Recognition of a halobacterial DeoR-type helix-turn-helix domain by an antibody Fv

The target is an HTH deoR-type domain-containing protein from Halobacteria, and the sequence used may represent just one domain of it. Its site combines strands and adjoining loops with the edges of helices, offering nonpolar side chains among charged ones. All structures and binding effects described here come from computation, not experiment.

Target sequence: MGDGTRSGPFEKQHPDEALVRFIETEEVVTTREVADRFDYHLQTARRRLNALHDEGVIERKDVGKRFVWWISDESSTRG

Starting Fv: VH: QVQLVQSGAEVRKPGASVKVSCKASGDSSKAATYSWVRQAPGQGLEWMGSILPVFDVAAYAQKFQGRVTITADESTSTAYMELSSLRSEDTAIYYCARRVLVRGNRSSWGKGTLVTVSS VL: DIQMTQSPSTLSASIGDRVTITCRASEGISNELAWYQQKPGKAPKLLIYKASTLQSGAPSRFSGSGSGTDFTLTISSLQPDDFATYYCQQSYKAPSTFGGGTKLEIK

Backbone model:
Amino acid sequence: MGDGTRSGPFEKQHPDEALVRFIETEEVVTTREVADRFDYHLQTARRRLNALHDEGVIERKDVGKRFVWWISDESSTRG
Amino acid sequence: QVQLVQSGAEVRKPGASVKVSCKASGDSSKAATYSWVRQAPGQGLEWMGSILPVFDVAAYAQKFQGRVTITADESTSTAYMELSSLRSEDTAIYYCARRVLVRGNRSSWGKGTLVTVSS
Amino acid sequence: DIQMTQSPSTLSASIGDRVTITCRASEGISNELAWYQQKPGKAPKLLIYKASTLQSGAPSRFSGSGSGTDFTLTISSLQPDDFATYYCQQSYKAPSTFGGGTKLEIK
């Protein structure tokens, strides 16, 4: 399971911390990698990544048959 | 900061193939893409394709689909472009460009590889 | 494919002039536009990315503006080092495409 527990104990406003940290650590990820890492259905991973993208936390790019995601420059200073 | 070293000039006959290499040094980010851009004498820049090596995903301009193959070897930080069924119109300088997606969108270009196609 | 129409194709200007080069996309590309400078015999050099962000090391007299379909590169006070050919590039949708270039010449 993810970082010790499936996202059950986190408040809704905290679930994104683990996802953002994963993306930051990996530098660049696919939607499938996120789904596999957190035991999400692919649609759930897509929804969460798109939400972070809409907030400006992450960038995305279509590299053919998949999107890749990485931390925005403005967000790279988050401690 | 990142240096891109491309392989040397090539001369080929029509119908042959050519493979150009592009070795990166000075940055090991896995979030880097390599693009191949050519420029015929007196002409503008033409994007041929790109690869994101960490996921082995390439995209190509339709004009070159079926004739160009872009690959990369992460262990040597080297990208390759192979163009087959060469024609005289393929005479150009072939540039490799590397762009890191994270940390300020850094971009570097090789010096280019002249490929001359003549009979 | 997204076509990039760049104008003018050639521009004559004097040192100290304010210079404007435009680039129009055939469909919306958000802010995914880059500007490059190229001198004869040299590889292109990135000046501006994401339409308006100045590349580290590029002179502050260069600026970019626009979003969607209409984009502008501005040189506020032309210097001798600025005589070159300039290209825009969209990277919003594959295949990526370049404008036809603007050759900036000394008057």

Heavy- and light-chain residues carry the prefixes H: and L: and are numbered sequentially along each chain. Unprefixed residues belong to the target. Initially, CDR-H1 meets E26, E27 and V28, CDR-H2 covers a largely nonpolar patch around V28 and V68, CDR-H3 lies against W70, and CDR-L3 reaches K61. Each variant is built on, and compared with, the best design so far, called the incumbent.

For H:K30→R/H:F55→L, the model output is impaired binding. In CDR-H1, arginine keeps a backbone hydrogen bond to E27 but gives up the lysine's salt bridge and hydrogen bond with E26. In CDR-H2, leucine still covers V28, V29 and T30 but falls short of E33 and V68. Either loss could be responsible.

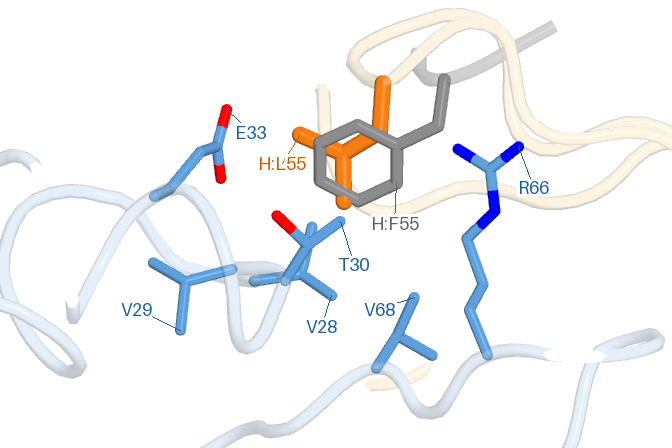
H:F55→L beside V28, V29, T30 and V68, with the old side chain gray, the new one orange and target residues blue. Here and below, any dashes link polar atoms that lie close in one sampled model; some don't hold up in repeat predictions, and the text doesn't count them.

With H:S107→N/L:S96→E in place, predicted binding is stronger, and this variant becomes the incumbent. Neither serine has a steady target contact, nor does the new asparagine. The glutamate in CDR-L3, however, forms a salt bridge with K61, making charge pairing the likelier source of the gain.

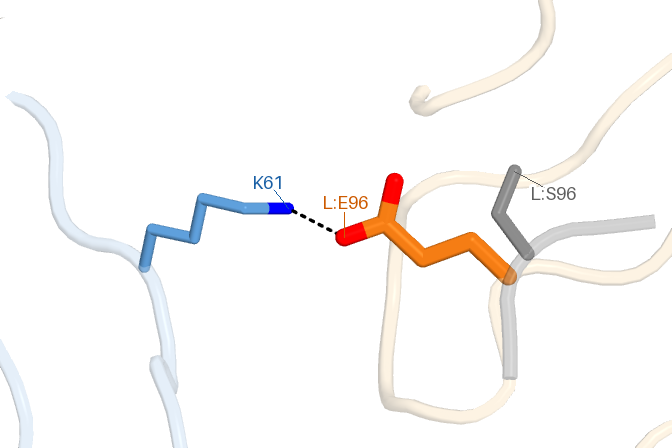
L:S96→E and target K61.

H:S29→K/H:A58→Y is a large predicted loss for binding. Lysine might seem suited to E27, yet it only grazes the residue to which serine hydrogen-bonded. Tyrosine, like alanine, merely brushes V63. The salt bridges from H:K30 to E26 and H:R103 to E27 vanish, as does the H:K30 backbone bond, suggesting a wider disturbance along this acidic edge.

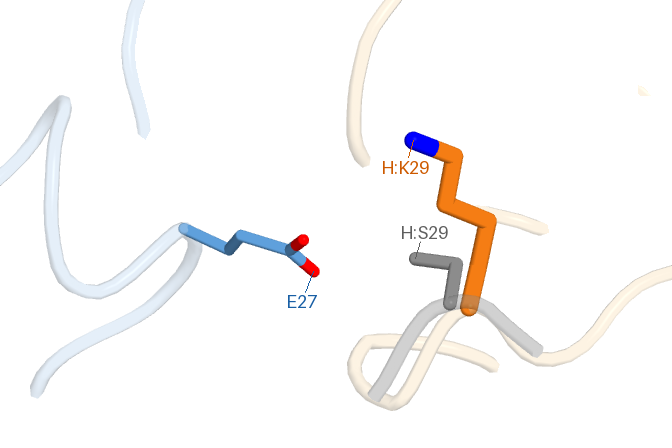
H:S29→K and target E27.

The model reports essentially unaltered binding for H:V57→L/H:R99→K, so the incumbent stays. Leucine rests on V63 and R66 just as valine does. In CDR-H3, lysine removes the close approach of arginine's positive charge to K61 but gains no steady contact.

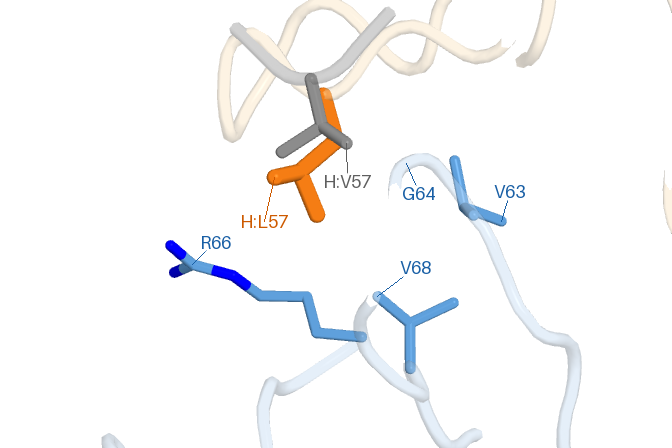
H:V57→L near V63, G64, R66 and V68.

With H:F55→L/L:A94→W, binding is computed to be stronger, and both mutations are carried forward. Leucine this time retains V68 along with V28, V29 and T30. Where alanine had no steady contact, tryptophan lays its broad ring against V63 and pairs its backbone with that of D62. H:A31 gains packing and a backbone bond with E27, and H:L52 reaches V28. H:K30 loses its bonds to E26, which therefore appear dispensable here. Since the same leucine featured in a weaker variant, tryptophan is the more plausible contributor.

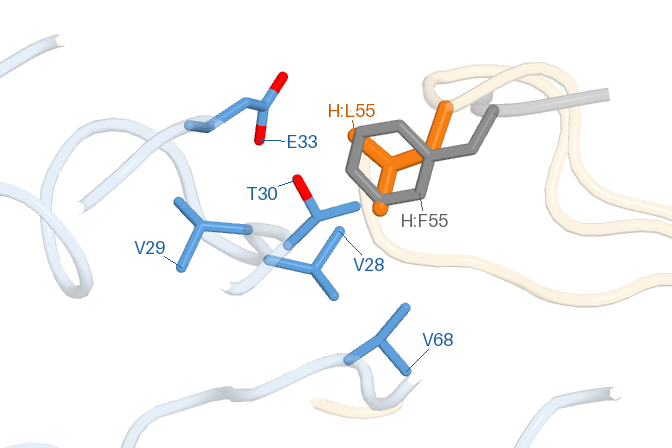
H:F55→L with V28, V29, T30, E33 and V68.

H:L101→I/L:S91→R comes out as a loss for predicted binding. Isoleucine preserves the packing and backbone bond with W70, and arginine preserves the backbone bond to K61. Some contacts appear elsewhere, while H:L52 leaves V28 and H:L55 leaves V29. The contacts give no clear explanation, although looser CDR-H2 packing or added positive charge near K61 might matter.

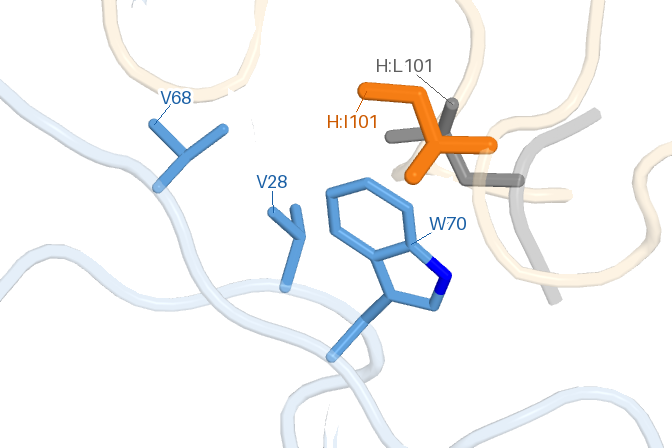
H:L101→I beside V28, V68 and W70.

For H:S29→H/H:A31→M, the model indicates impaired binding. Histidine drops the serine's hydrogen bond to E27. Methionine extends to W70, but the backbone bonds from H:30 and H:31 to E27 and from H:L101 to W70 disappear, and new salt bridges elsewhere do not compensate. A larger side chain at H:31 may hold these backbones apart.

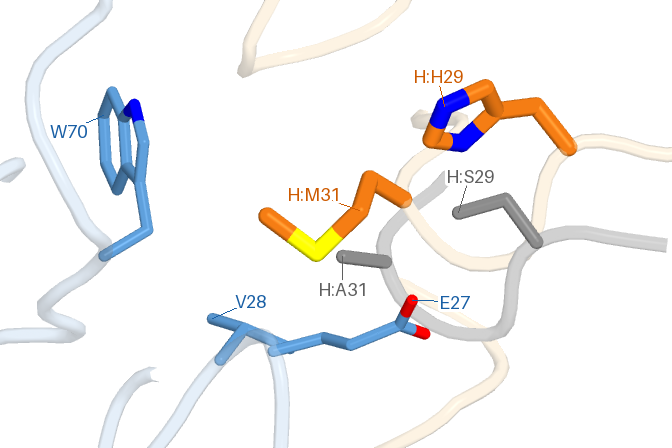
H:S29→H and H:A31→M with E27, V28 and W70.

With H:L55→V/H:R99→I in place, expected binding is about the same as for the incumbent. The shorter valine retains only T30 from the leucine's patch. Isoleucine removes the like charge near K61, and H:R103 gains a backbone bond to D73. Either the effects offset one another or H:55 tolerates some trimming.

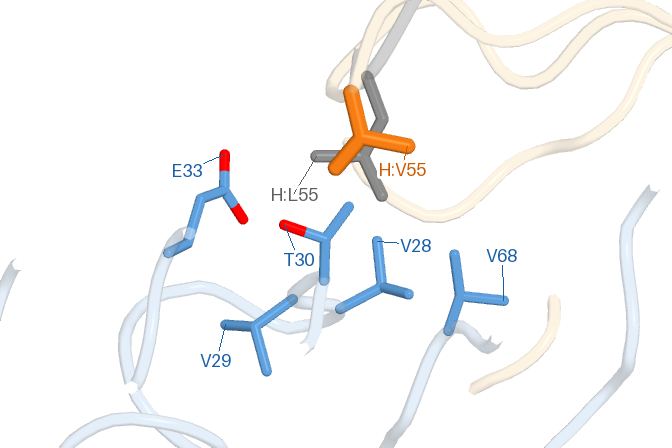
H:L55→V against V28, V29, T30 and V68.

H:L55→G/H:L101→T is predicted to be a large loss. Glycine has no side chain to cover the V28 patch, although H:V54 now reaches V28. Threonine still touches W70 but lacks the leucine's backbone bond to it. Both nonpolar anchors are reduced at once, so their shares cannot be separated.

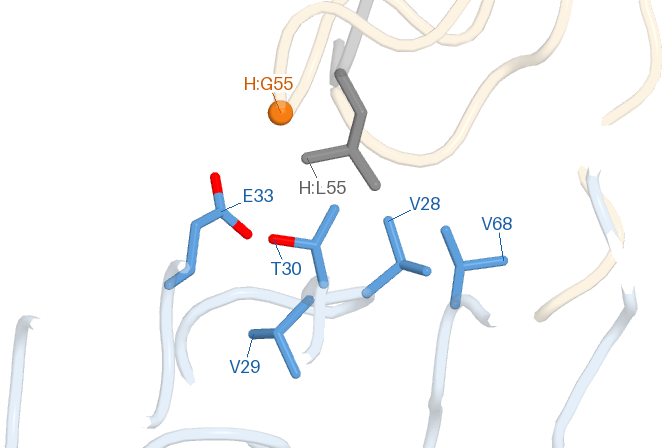
H:L55→G and the patch formed by V28, V29, T30 and V68.

Model output for H:S29→R/H:R99→Y shows little change in binding. Arginine trades the serine's hydrogen bond for a glancing contact with E27, tyrosine finds no steady partner, and H:L101 gains V28. The serine's bond thus seems inessential, and removing the charge at H:99 again brings no net benefit.

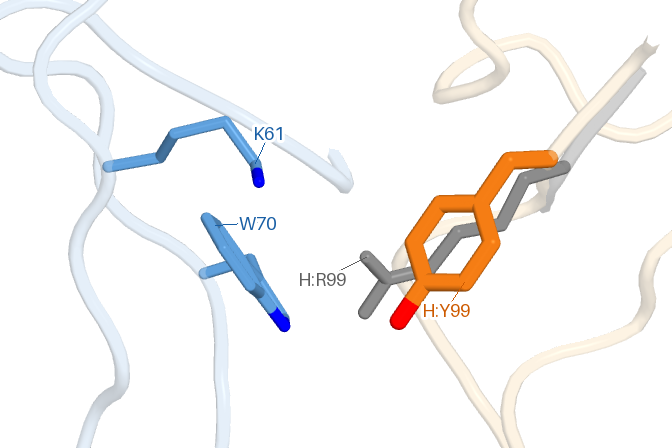
H:R99→Y near K61 and W70.

With H:S29→D/H:L101→S, modelled binding is far weaker than for the incumbent. Aspartate sets a negative charge beside E27, and H:K30 and H:A31 lose their backbone bonds to that residue. The small, polar serine scarcely reaches W70 and loses the backbone bond there. Repulsion and lost packing probably both contribute.

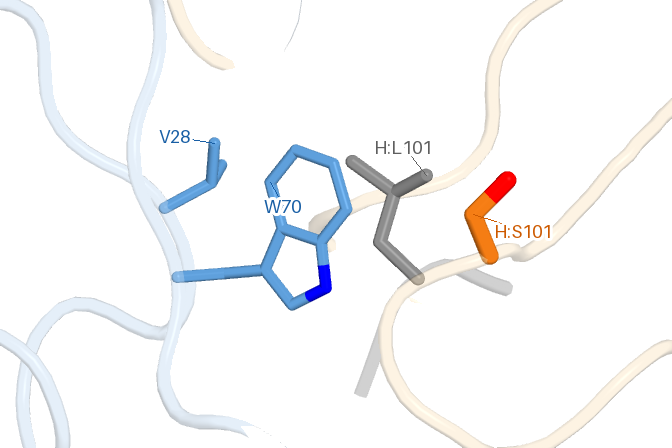
H:L101→S beside V28 and W70.

H:V102→R/L:E96→L is computed to be binding-neutral. Valine lay against E27 and W70, whereas arginine keeps W70, extends along I71 and D73, hydrogen-bonds to the I71 backbone and forms a salt bridge with E24. Leucine, meanwhile, forfeits the salt bridge to K61. A gain in one loop may be cancelling a loss in the other.

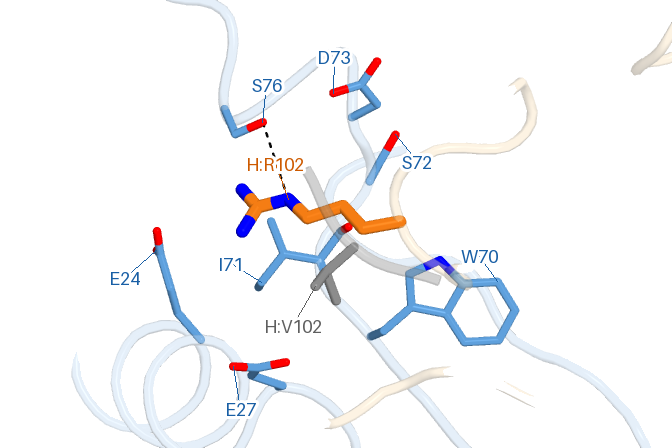
H:V102→R with E24, E27, W70, I71 and D73.

For H:T33→Y/H:L52→I, the model gives improved binding, and the variant becomes the incumbent. Threonine in CDR-H1 had no steady contact, but tyrosine packs against K61, whose long aliphatic stem suits an aromatic ring. Isoleucine keeps V68 and releases V28. H:R103 gains a backbone bond to D73, while E59 loses both its salt bridge with L:K50 and its like-charged neighbor L:E32. The tyrosine is an appealing explanation, though it is never tested alone.

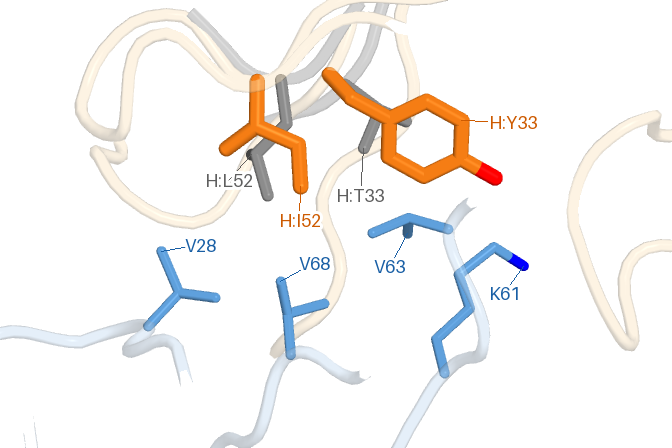
H:T33→Y and H:L52→I with V28, K61, V63 and V68.

With H:V102→I/H:N105→Q in place, predicted binding roughly matches the incumbent's, and neither mutation is kept. Isoleucine adds E27 to the existing W70 contact, and glutamine just reaches D73 where asparagine had no steady partner. These small extensions of CDR-H3 apparently add little.

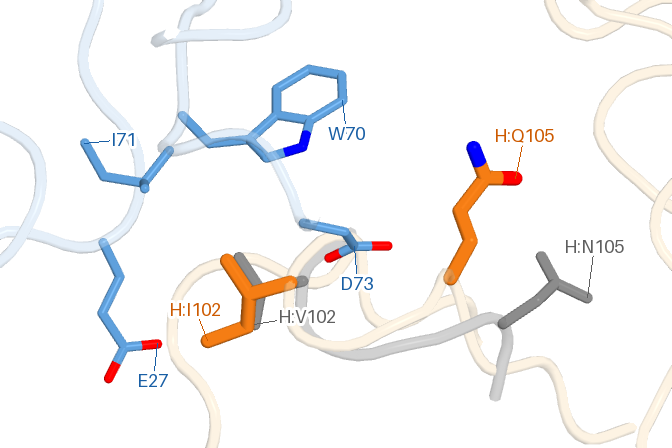
H:V102→I and H:N105→Q near E27, W70, I71 and D73.

H:A31→L/H:L101→K is a large loss for computed binding. Leucine still touches E27 and V28 but, like methionine earlier, lacks the alanine's backbone bond. Lysine loses hold of W70 altogether, and the backbone bonds from H:R103 and H:G104 to D73 also go. A charged side chain at this nonpolar contact may unseat CDR-H3.

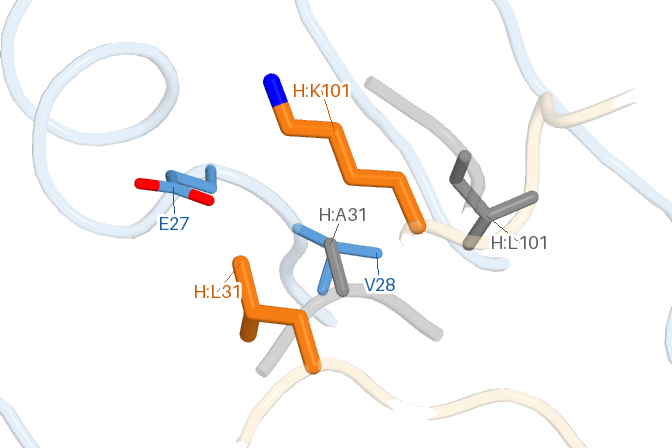
H:A31→L and H:L101→K near E27 and V28, with the old binder superposed on the new pose.

The best design overall carries H:T33→Y/H:L52→I/H:F55→L/H:S107→N/L:A94→W/L:S96→E. It is predicted to bind far better than the starting Fv, with a confidently modelled interface.

Final Fv: VH: QVQLVQSGAEVRKPGASVKVSCKASGDSSKAAYYSWVRQAPGQGLEWMGSIIPVLDVAAYAQKFQGRVTITADESTSTAYMELSSLRSEDTAIYYCARRVLVRGNRNSWGKGTLVTVSS VL: DIQMTQSPSTLSASIGDRVTITCRASEGISNELAWYQQKPGKAPKLLIYKASTLQSGAPSRFSGSGSGTDFTLTISSLQPDDFATYYCQQSYKWPETFGGGTKLEIK

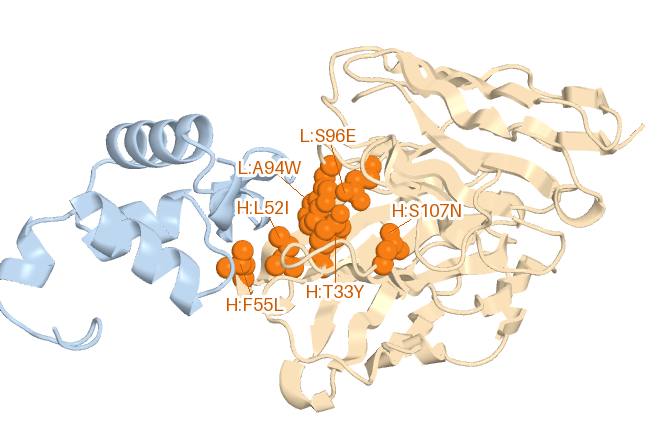
The final complex, with the target pale blue, the binder pale orange and side chains that differ from the start as orange spheres.

For this target, the predictions favor nonpolar packing framed by backbone hydrogen bonds. Leucine suits H:101 against W70, and alanine at H:31 lets CDR-H1 bond to E27. Aliphatic side chains at H:52, H:55 and H:57 cover V28, V29, V68 and the stem of R66, while the CDR-H3 backbone holds D73. Each improvement adds a contact around K61 to V63: glutamate at L:96 for charge pairing, tryptophan at L:94 on V63 and tyrosine at H:33 along K61. H:99 and H:102 appear tolerant. With the caveat that mutations are tested in pairs, the predictions disfavor polar or charged residues at H:101, bulk at H:31, glycine at H:55 and a negative charge at H:29 facing E27.